# Fitting a minibinder to a charged sheet on a universal stress protein

An exposed beta sheet covered in charged side chains is an awkward place to bind. Water already suits those groups, so a binder must replace the water it displaces with salt bridges and hydrogen bonds, while making use of whatever rings are available for packing. Our target, a universal stress protein from Actinomycetes, poses this problem to a 77-residue minibinder.

Target sequence: MSVNIHLYLDVDGLKSPDEADRIGAAVNLLMKDHGIESWMVVSVHHEPPSVTARSEPDPIIVRGAREWTKQFERDIESAIRTIAPWARIDLEWDYPDPA

Starting binder: SPDLAKFYLEDADGRPIPHYFEFPSSDLDGWRELRDLLRELLAEMDASGTAPPFRVRRAERYLRFAERMIAALEAAQ

Here is the predicted structure of the unmutated complex.
């Protein structure tokens, strides 16, 4: 069964524009690997250095969302921490449909 | 585009604002304007009580990020 899910990723506390660029590239690649890149808007900011990735305006459509979200969380946190061990990572999921 | 902050916004009735709210990410006044808009939207949604919870949460999420960016830019001055 497929569900609609919003993904909101904010990454800040970065030390440099280079970290932001590298994180943005890693986030884009990971979203492509998971097949969600067409739903996602990724923005890389140099001052202050930060990255956002958000499903906008429409939610992602996912099969097996419980298992997939946990796997995606592991993958994205690992990719970001490899580049910026001290980054603040805020990843939130939101289900827009009624229960 | 690099160095532009972009936010998808809806008004209190859930209608898309026609353009993304866009401004240079280094522009402190841009972040303050976004913060003020989000505070207004949250107050309107709270007063009406009709907005679905996910729309309120999205605005709160964006407000938290804007507040962190303001703090970072102010500290860099």
């Amino acid at each position: 069964m497929s569900v609609n899910i919003h993904l909101y990723l904010d990454v800040d506390g970065l030390k440099s524009p280079d970290e932001a660029d590298r994180i943005g590239a890693a986030v884009n690649l990971l979203m492509k690997d998971h097949g969600i890149e067409s739903w996602m808007v990724v923005s890389v900011h140099h001052e202050p250095p930060s990255v956002t990735a958000r499903s906008e305006p429409d939610p992602i459509i996912v099969r097996g969302a419980r298992e997939w979200t946990k796997q995606f969380e592991r993958d994205i946190e690992s990719a970001i921490r490899t580049i910026a061990p001290w980054a603040r990572i805020d990843l939130e999921w939101d289900y827009p449909d009624p229960a | 585009s690099p160095d532009l902050a972009k936010f998808y916004l809806e008004d209190a009735d859930g209608r898309p604002i026609p353009h993304y709210f866009e401004f240079p990410s280094s522009d402190l006044d841009g972040w303050r304007e976004l913060r003020d808009l989000l505070r207004e939207l949250l107050a309107e949604m709270d007063a009406s009580g009709t907005a679905p919870p996910f729309r309120v949460r999205r605005a709160e999420r964006y407000l938290r990020f804007a507040e962190r960016m303001i703090a970072a830019l102010e500290a860099a001055q």

All structures and binding effects here are a prediction model's estimates, not measurements.

The target's strands display acidic Asp10, Asp12, Glu92 and Asp94 alongside Tyr8, Arg54 and Arg88. The starting binder lays its second helix across them, forming salt bridges through its Arg57, Arg61, Arg64 and Arg68. Binder loop residues Asp3, Ser25 and Ser26 meet the target's His45, His46 and Glu47, where a strand runs into a loop.

Each trial edits the best binder so far, called the reference. Initially, that is the starting design.

## Trial 1: Two aromatic residues

With Phe54→Leu and Tyr62→Trp, predicted binding deteriorates relative to the reference. Both positions lie in the second helix, where Phe54 rests against target Asp94 and Pro96, and Tyr62 touches target Tyr8 and Arg54 while hydrogen bonding to Glu56. The variant cannot be placed reliably on the target. Losing a ring at 54 or enlarging one at 62 could each be responsible.

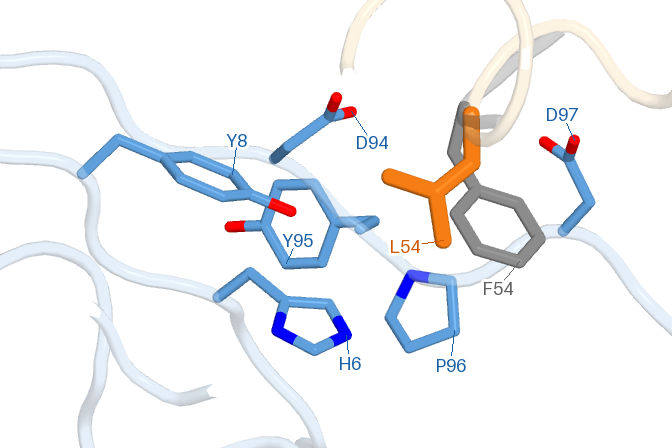
Phe54→Leu near target Asp94 and Pro96, with the old side chain in gray, the new one in orange and target residues in blue. Each close-up shows one of several predicted models, with close polar atoms joined by dashes; the text follows the consensus of the predictions, so the two can differ.

## Trial 2: Smaller side chains

When you put Asp3→Ser, Leu4→Gly and Phe54→Ala into the binder, predicted affinity falls sharply. In the reference, Asp3 hydrogen bonds to the backbone of target His46, and first-strand Leu4 grazes target Ser43 and His45. No dependable complex emerges. Alanine probably cannot cover target Pro96 as a ring does, and glycine may loosen the strand.

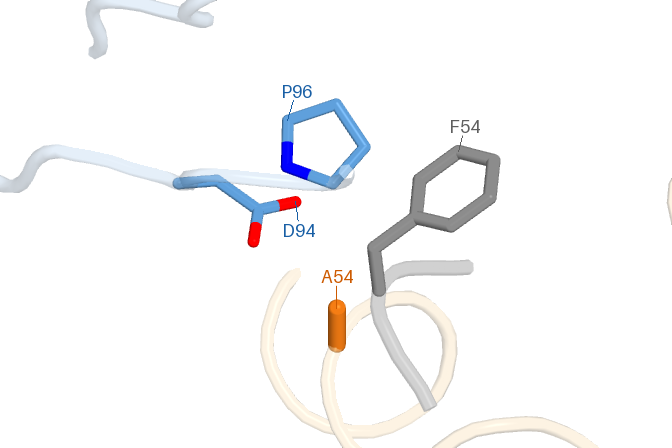
Phe54→Ala beside target Asp94 and Pro96.

## Trial 3: A loop and the second helix

Ser25→Asn, Tyr62→Ile and Arg64→Tyr are expected to lower affinity greatly. Binder Ser25 normally sits against target His45. Isoleucine cannot reproduce Tyr62's hydrogen bond to target Glu56, nor tyrosine Arg64's salt bridge to target Glu92. These are plausible costs, although the variant's placement is too uncertain to show its contacts.

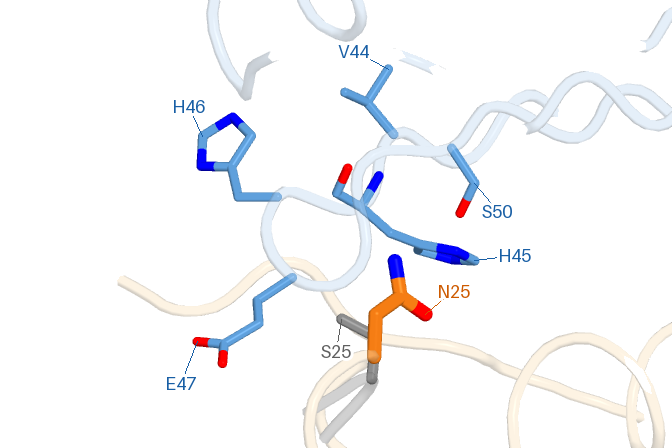
Ser25→Asn, overlaid on the reference pose, near target His45 and Glu47.

## Trial 4: The N-terminus and position 58

Predicted binding for the Asp3→Thr, Leu4→Ala and Arg58→Val variant seems weaker than for the reference. Binder Arg58 lies against target Tyr8, and valine is both shorter and less suited to a helix. The other edits may disturb the approach to target His45 and His46, but without a trustworthy bound structure the cause stays open.

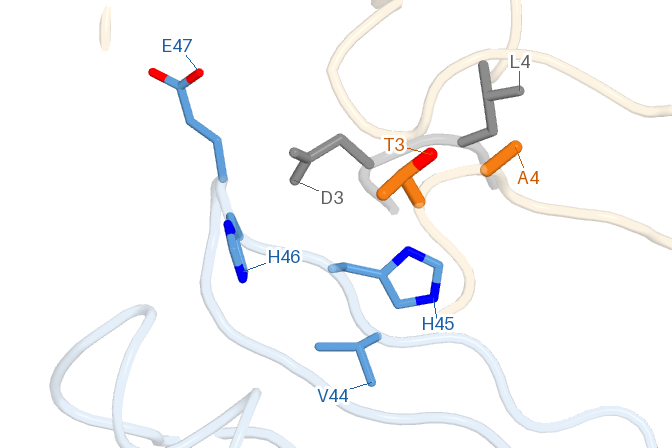
Asp3→Thr and Leu4→Ala beside target His45, His46 and Glu47.

## Trial 5: A strand, a loop and a helix

With Glu22→Arg, Pro52→Ala and Phe54→His, predicted binding is essentially unchanged. Binder positions 22, in the second strand, and 52, in a loop, make no lasting target contact before or after. His54 keeps the packing on target Pro96 but loses Asp94, while binder Arg68 gains packing on target Asp12. This suggests that another flat ring can serve at 54. The edits are not kept.

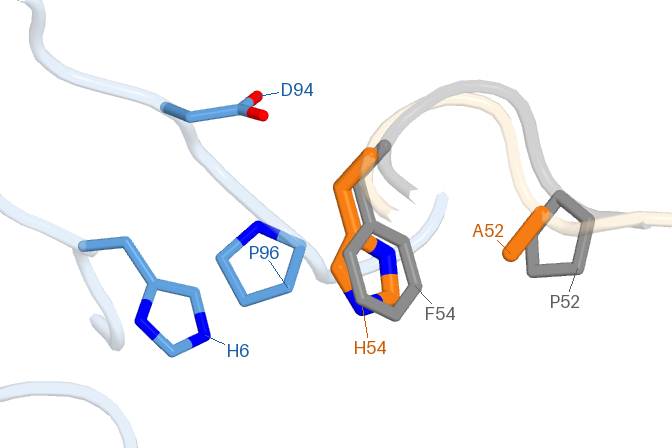
Phe54→His and Pro52→Ala with target His6, Asp94 and Pro96.

## Trial 6: Tyrosines in the first strand

Put Leu4→Tyr and Lys6→Tyr into the binder, and modelled affinity falls. Leu4 only brushes the target and Lys6 has no stable partner there, so lost contacts explain little. Two bulky rings might crowd the strand, but the prediction gives no reliable arrangement to inspect.

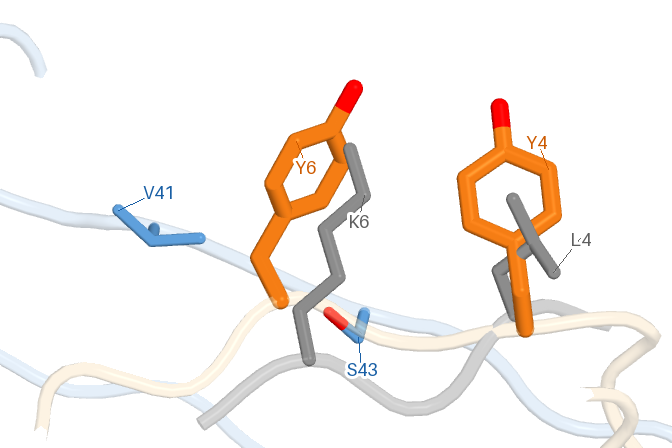
Leu4→Tyr and Lys6→Tyr, overlaid on the reference pose, near target Val41 and Ser43.

## Trial 7: Larger side chains

Ala5→Lys, Ser25→Val and Met69→Trp are expected to reduce affinity severely. Binder Ala5 and Ser25 both lie by target His45, while Met69, in the second helix, rests on target Pro48. Every edit adds bulk around the same target loop. Crowding is a reasonable guess, though the variant finds no convincing position.

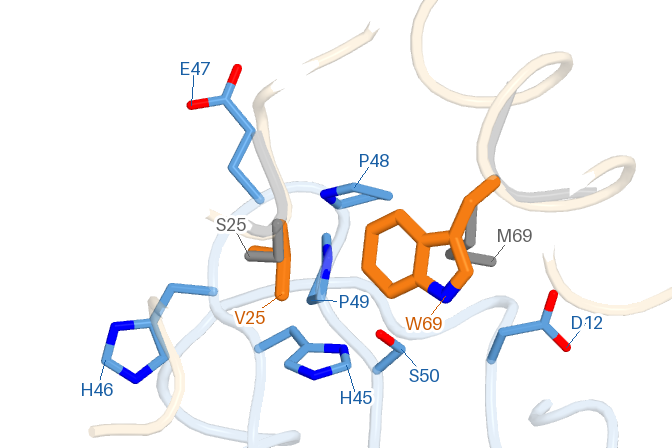
Met69→Trp and Ser25→Val, overlaid on the reference pose, near target Asp12, His45 and Pro48.

## Trial 8: Opposite two prolines

Computed binding for the Tyr8→Asn and Met69→Leu variant seems far weaker than for the reference. The binder's own Tyr8, in a loop, covers target Glu56 and Pro57. Asparagine offers much less surface, and branched leucine may fit target Pro48 less well than flexible methionine. Both ideas are tentative because the new complex is poorly defined.

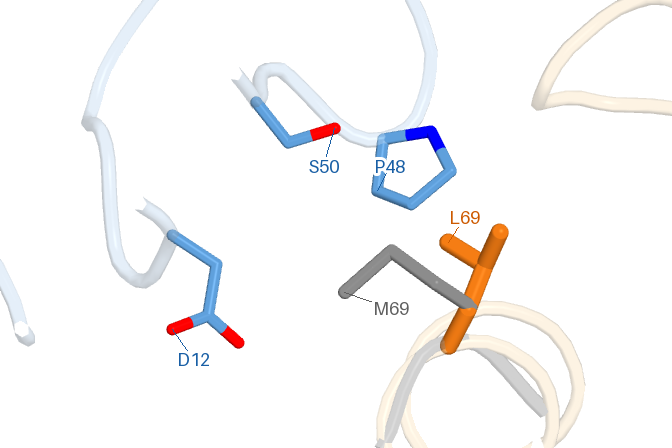
Met69→Leu, overlaid on the reference pose, near target Asp12, Pro48 and Ser50.

## Trial 9: Positions 8 and 58

With Tyr8→Asp and Arg58→Phe, predicted binding worsens. Aspartate replaces a packing ring with a negative charge near target Glu56, which may repel it. Phenylalanine could in principle take over Arg58's contact with target Tyr8, but no credible bound arrangement supports that. The starting design remains the reference.

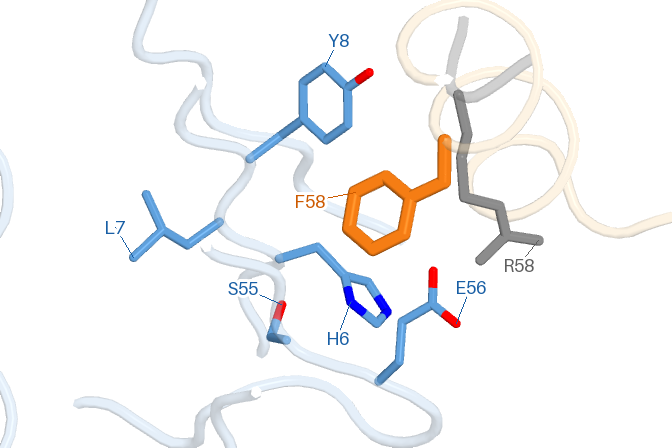
Arg58→Phe near target His6, Tyr8 and Glu56.

## Trial 10: Moving a negative charge

When you put Asp3→Asn and Pro24→Asp into the binder, predicted affinity rises greatly. Where Asp3 hydrogen bonds to the backbone of target His46, Asn3 reaches the backbones of both His46 and Glu47. Binder Pro2 gains packing and a backbone-to-backbone hydrogen bond with target His46, and binder Phe65 now touches target Asp12.

An amide can both donate and accept hydrogen bonds, whereas a carboxylate only accepts, which may explain the fit to exposed backbone. Asp24, in the second strand, has no steady target contact, just like the proline it replaces, but could contribute by changing the binder's local shape. Both edits enter the new reference.

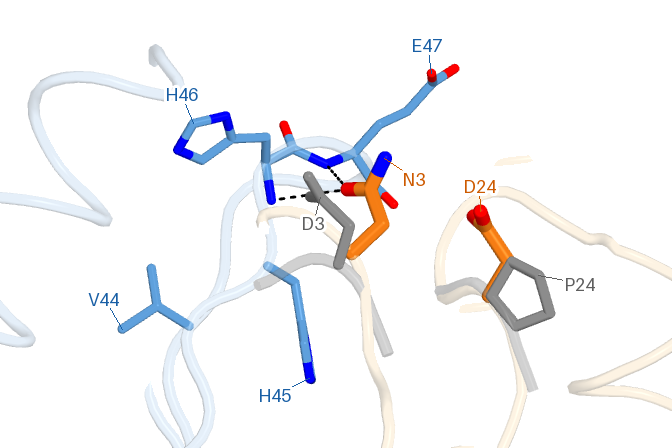
Asp3→Asn and Pro24→Asp with target His45, His46 and Glu47.

## Trial 11: The first strand and the helix end

Lys6→Ala, Met69→Gln and Ala76→Arg are expected to lower affinity. Two polar links appear: Gln69 hydrogen bonds to target Asp12, and Arg76 forms a salt bridge with target Glu47. However, methionine's packing on target Asp12 and Pro48 disappears, as do the light contacts Lys6 makes in this reference. Polar links must compete with water and may not repay the lost packing.

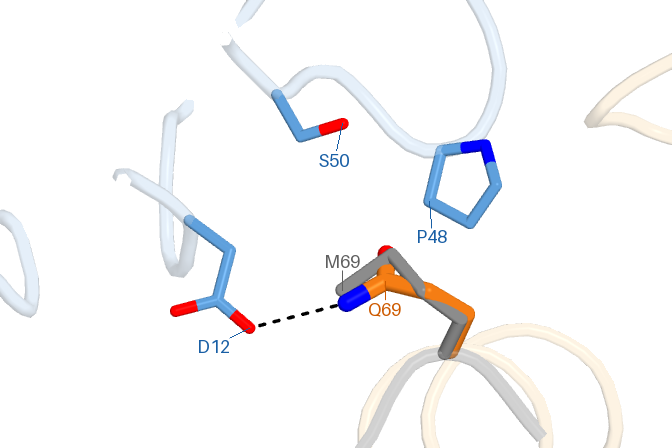
Met69→Gln beside target Asp12, Pro48 and Ser50.

## Trial 12: Two hydrophobic replacements

Predicted binding for the Ser26→Phe and Arg58→Val variant seems much weaker than for the reference. Ser26 shares a backbone hydrogen bond with target Glu47, which Phe26 merely grazes, and Val58 scarcely reaches target Tyr8. Binder Pro2 and Asn3 each lose a hydrogen bond to the target loop, and binder Phe7 stops packing on target Arg54.

New contacts, including those of binder Trp31 with target His45 and Glu47, apparently do not compensate. The pattern suggests that changing side chains can pull backbones out of alignment.

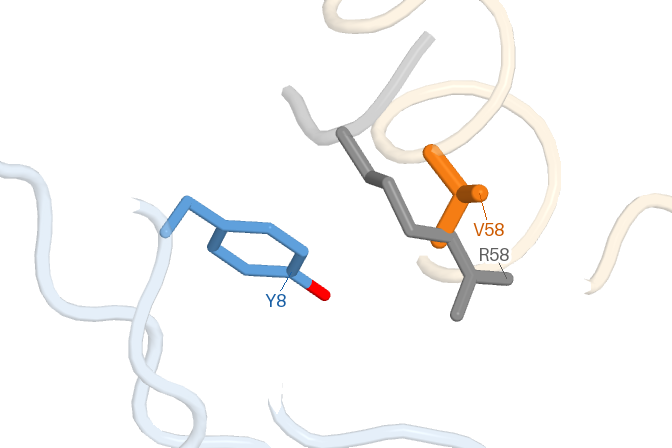
Arg58→Val beside target Tyr8.

## Trial 13: An amide and a hydroxyl

With Pro2→Asn and Phe65→Tyr, modelled binding deteriorates sharply. Asn2 only skims target His46, giving up proline's packing and backbone hydrogen bond. Tyr65 retains target Asp10 and Thr52, but trades packing on Asp12 for a hydrogen bond to Ser50. Binder Arg61 also gains a bond to the backbone of target Tyr8. Proline's rigidity may matter more than these additions, although the hydroxyl could carry its own cost.

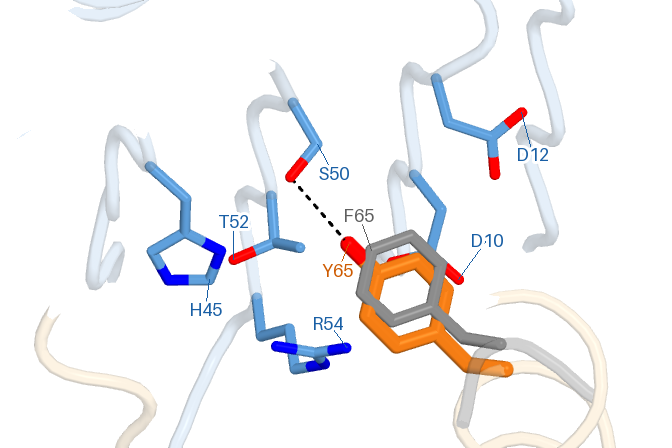
Phe65→Tyr among target Asp10, Asp12, Ser50 and Thr52.

## Trial 14: Flexibility, ring size and charge

Put Pro18→Gly, Phe54→Trp and Tyr62→Asp into the binder, and predicted affinity rises. In this reference Phe54 packs only against target Pro96, whereas the broader Trp54 spans target His6, Asp94 and Pro96. Asp62 exchanges tyrosine's packing and hydrogen bond for a salt bridge with target Arg54, despite the like charge of target Glu56 nearby.

Loop position 18 makes no steady target contact either way, though glycine might help binder Tyr20 form its new hydrogen bond to the backbone of target Glu56. Wider packing, charge pairing and flexibility could all contribute. The three edits are carried forward together.

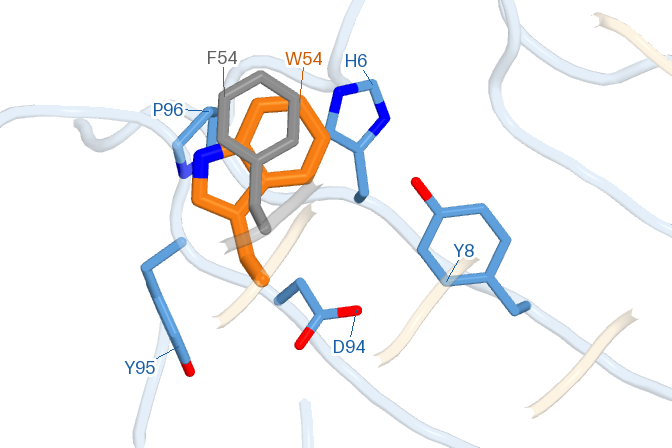
Phe54→Trp near target His6, Asp94 and Pro96.

## Trial 15: Positions 7 and 57

Phe7→Asn and Arg57→Gly are expected to cut affinity steeply. Glycine removes a salt bridge with target Asp94 and may destabilize the second helix, while Asn7 loses a faint contact with target Arg54. Binder Tyr20 also loses its bond to target Glu56, and binder Phe65 its packing on target Asp12, suggesting a wider shift.

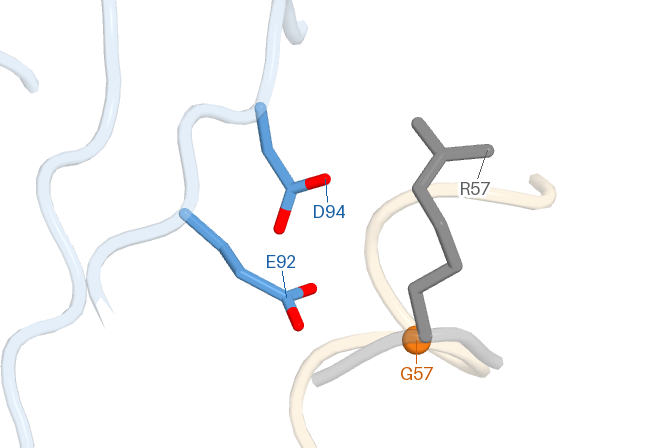
Arg57→Gly near target Glu92 and Asp94.

## Trial 16: Near both ends of the chain

Computed binding for the Leu4→Ile, Lys6→Ala and Ala76→Arg variant seems far weaker than for the reference. Positions 4 and 6 still touch the target only lightly, and Arg76 adds packing and a salt bridge with target Glu47. Yet binder Asn3 and Ser25 both lose hydrogen bonds to that residue's backbone, and binder Pro2 stops packing on target His46. Those losses plausibly outweigh the new bridge. Lys6→Ala and Ala76→Arg also appear together in trial 11, so neither can be blamed alone.

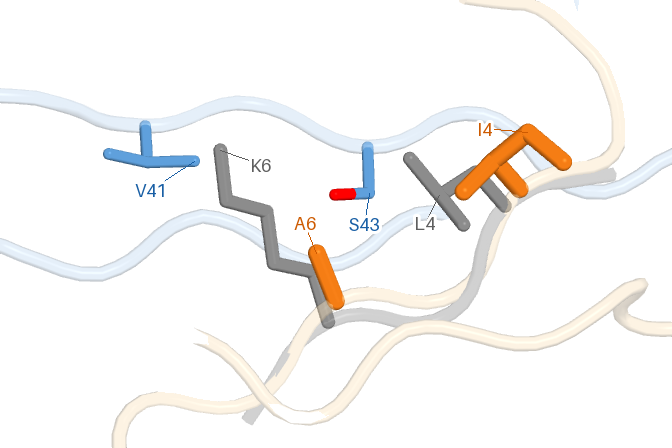
Leu4→Ile and Lys6→Ala beside target Val41 and Ser43.

## What this target wants

The best design comes from trial 14 and is predicted to bind far better than the start. It carries Asp3→Asn, Pro18→Gly, Pro24→Asp, Phe54→Trp and Tyr62→Asp.

Final binder: SPNLAKFYLEDADGRPIGHYFEFDSSDLDGWRELRDLLRELLAEMDASGTAPPWRVRRAERDLRFAERMIAALEAAQ

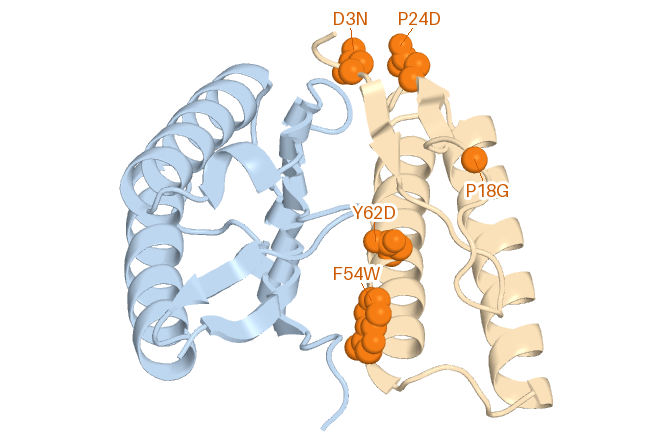
The final complex, with the target in pale blue, the binder in pale orange and side chains that differ from the start as orange spheres.

The predictions favor a close backbone fit to target His46 and Glu47, supplied by the binder's rigid Pro2, amide-bearing Asn3 and small Ser25 and Ser26. Across the sheet, they favor matching charges locally: binder arginines at 57, 61 and 68 meet target Asp94, Glu92 and Asp12, while an aspartate at 62 meets target Arg54.

Packing completes the modelled interface. Binder position 54 suits a flat ring over target Pro96, with tryptophan reaching furthest. Binder Tyr8 covers target Pro57, long Arg58 reaches target Tyr8, Phe65 lies over target Asp10 and Thr52, and nonpolar Met69, Ala72 and Leu73 gather around target Pro48.

Because every trial combines edits, these individual preferences are inferences. Together, the predictions argue against shrinking binder residues 8, 54, 57 or 58, adding bulk beside the target's His45–Pro48 stretch, or accepting a new polar contact at the expense of the backbone bonds and packing there.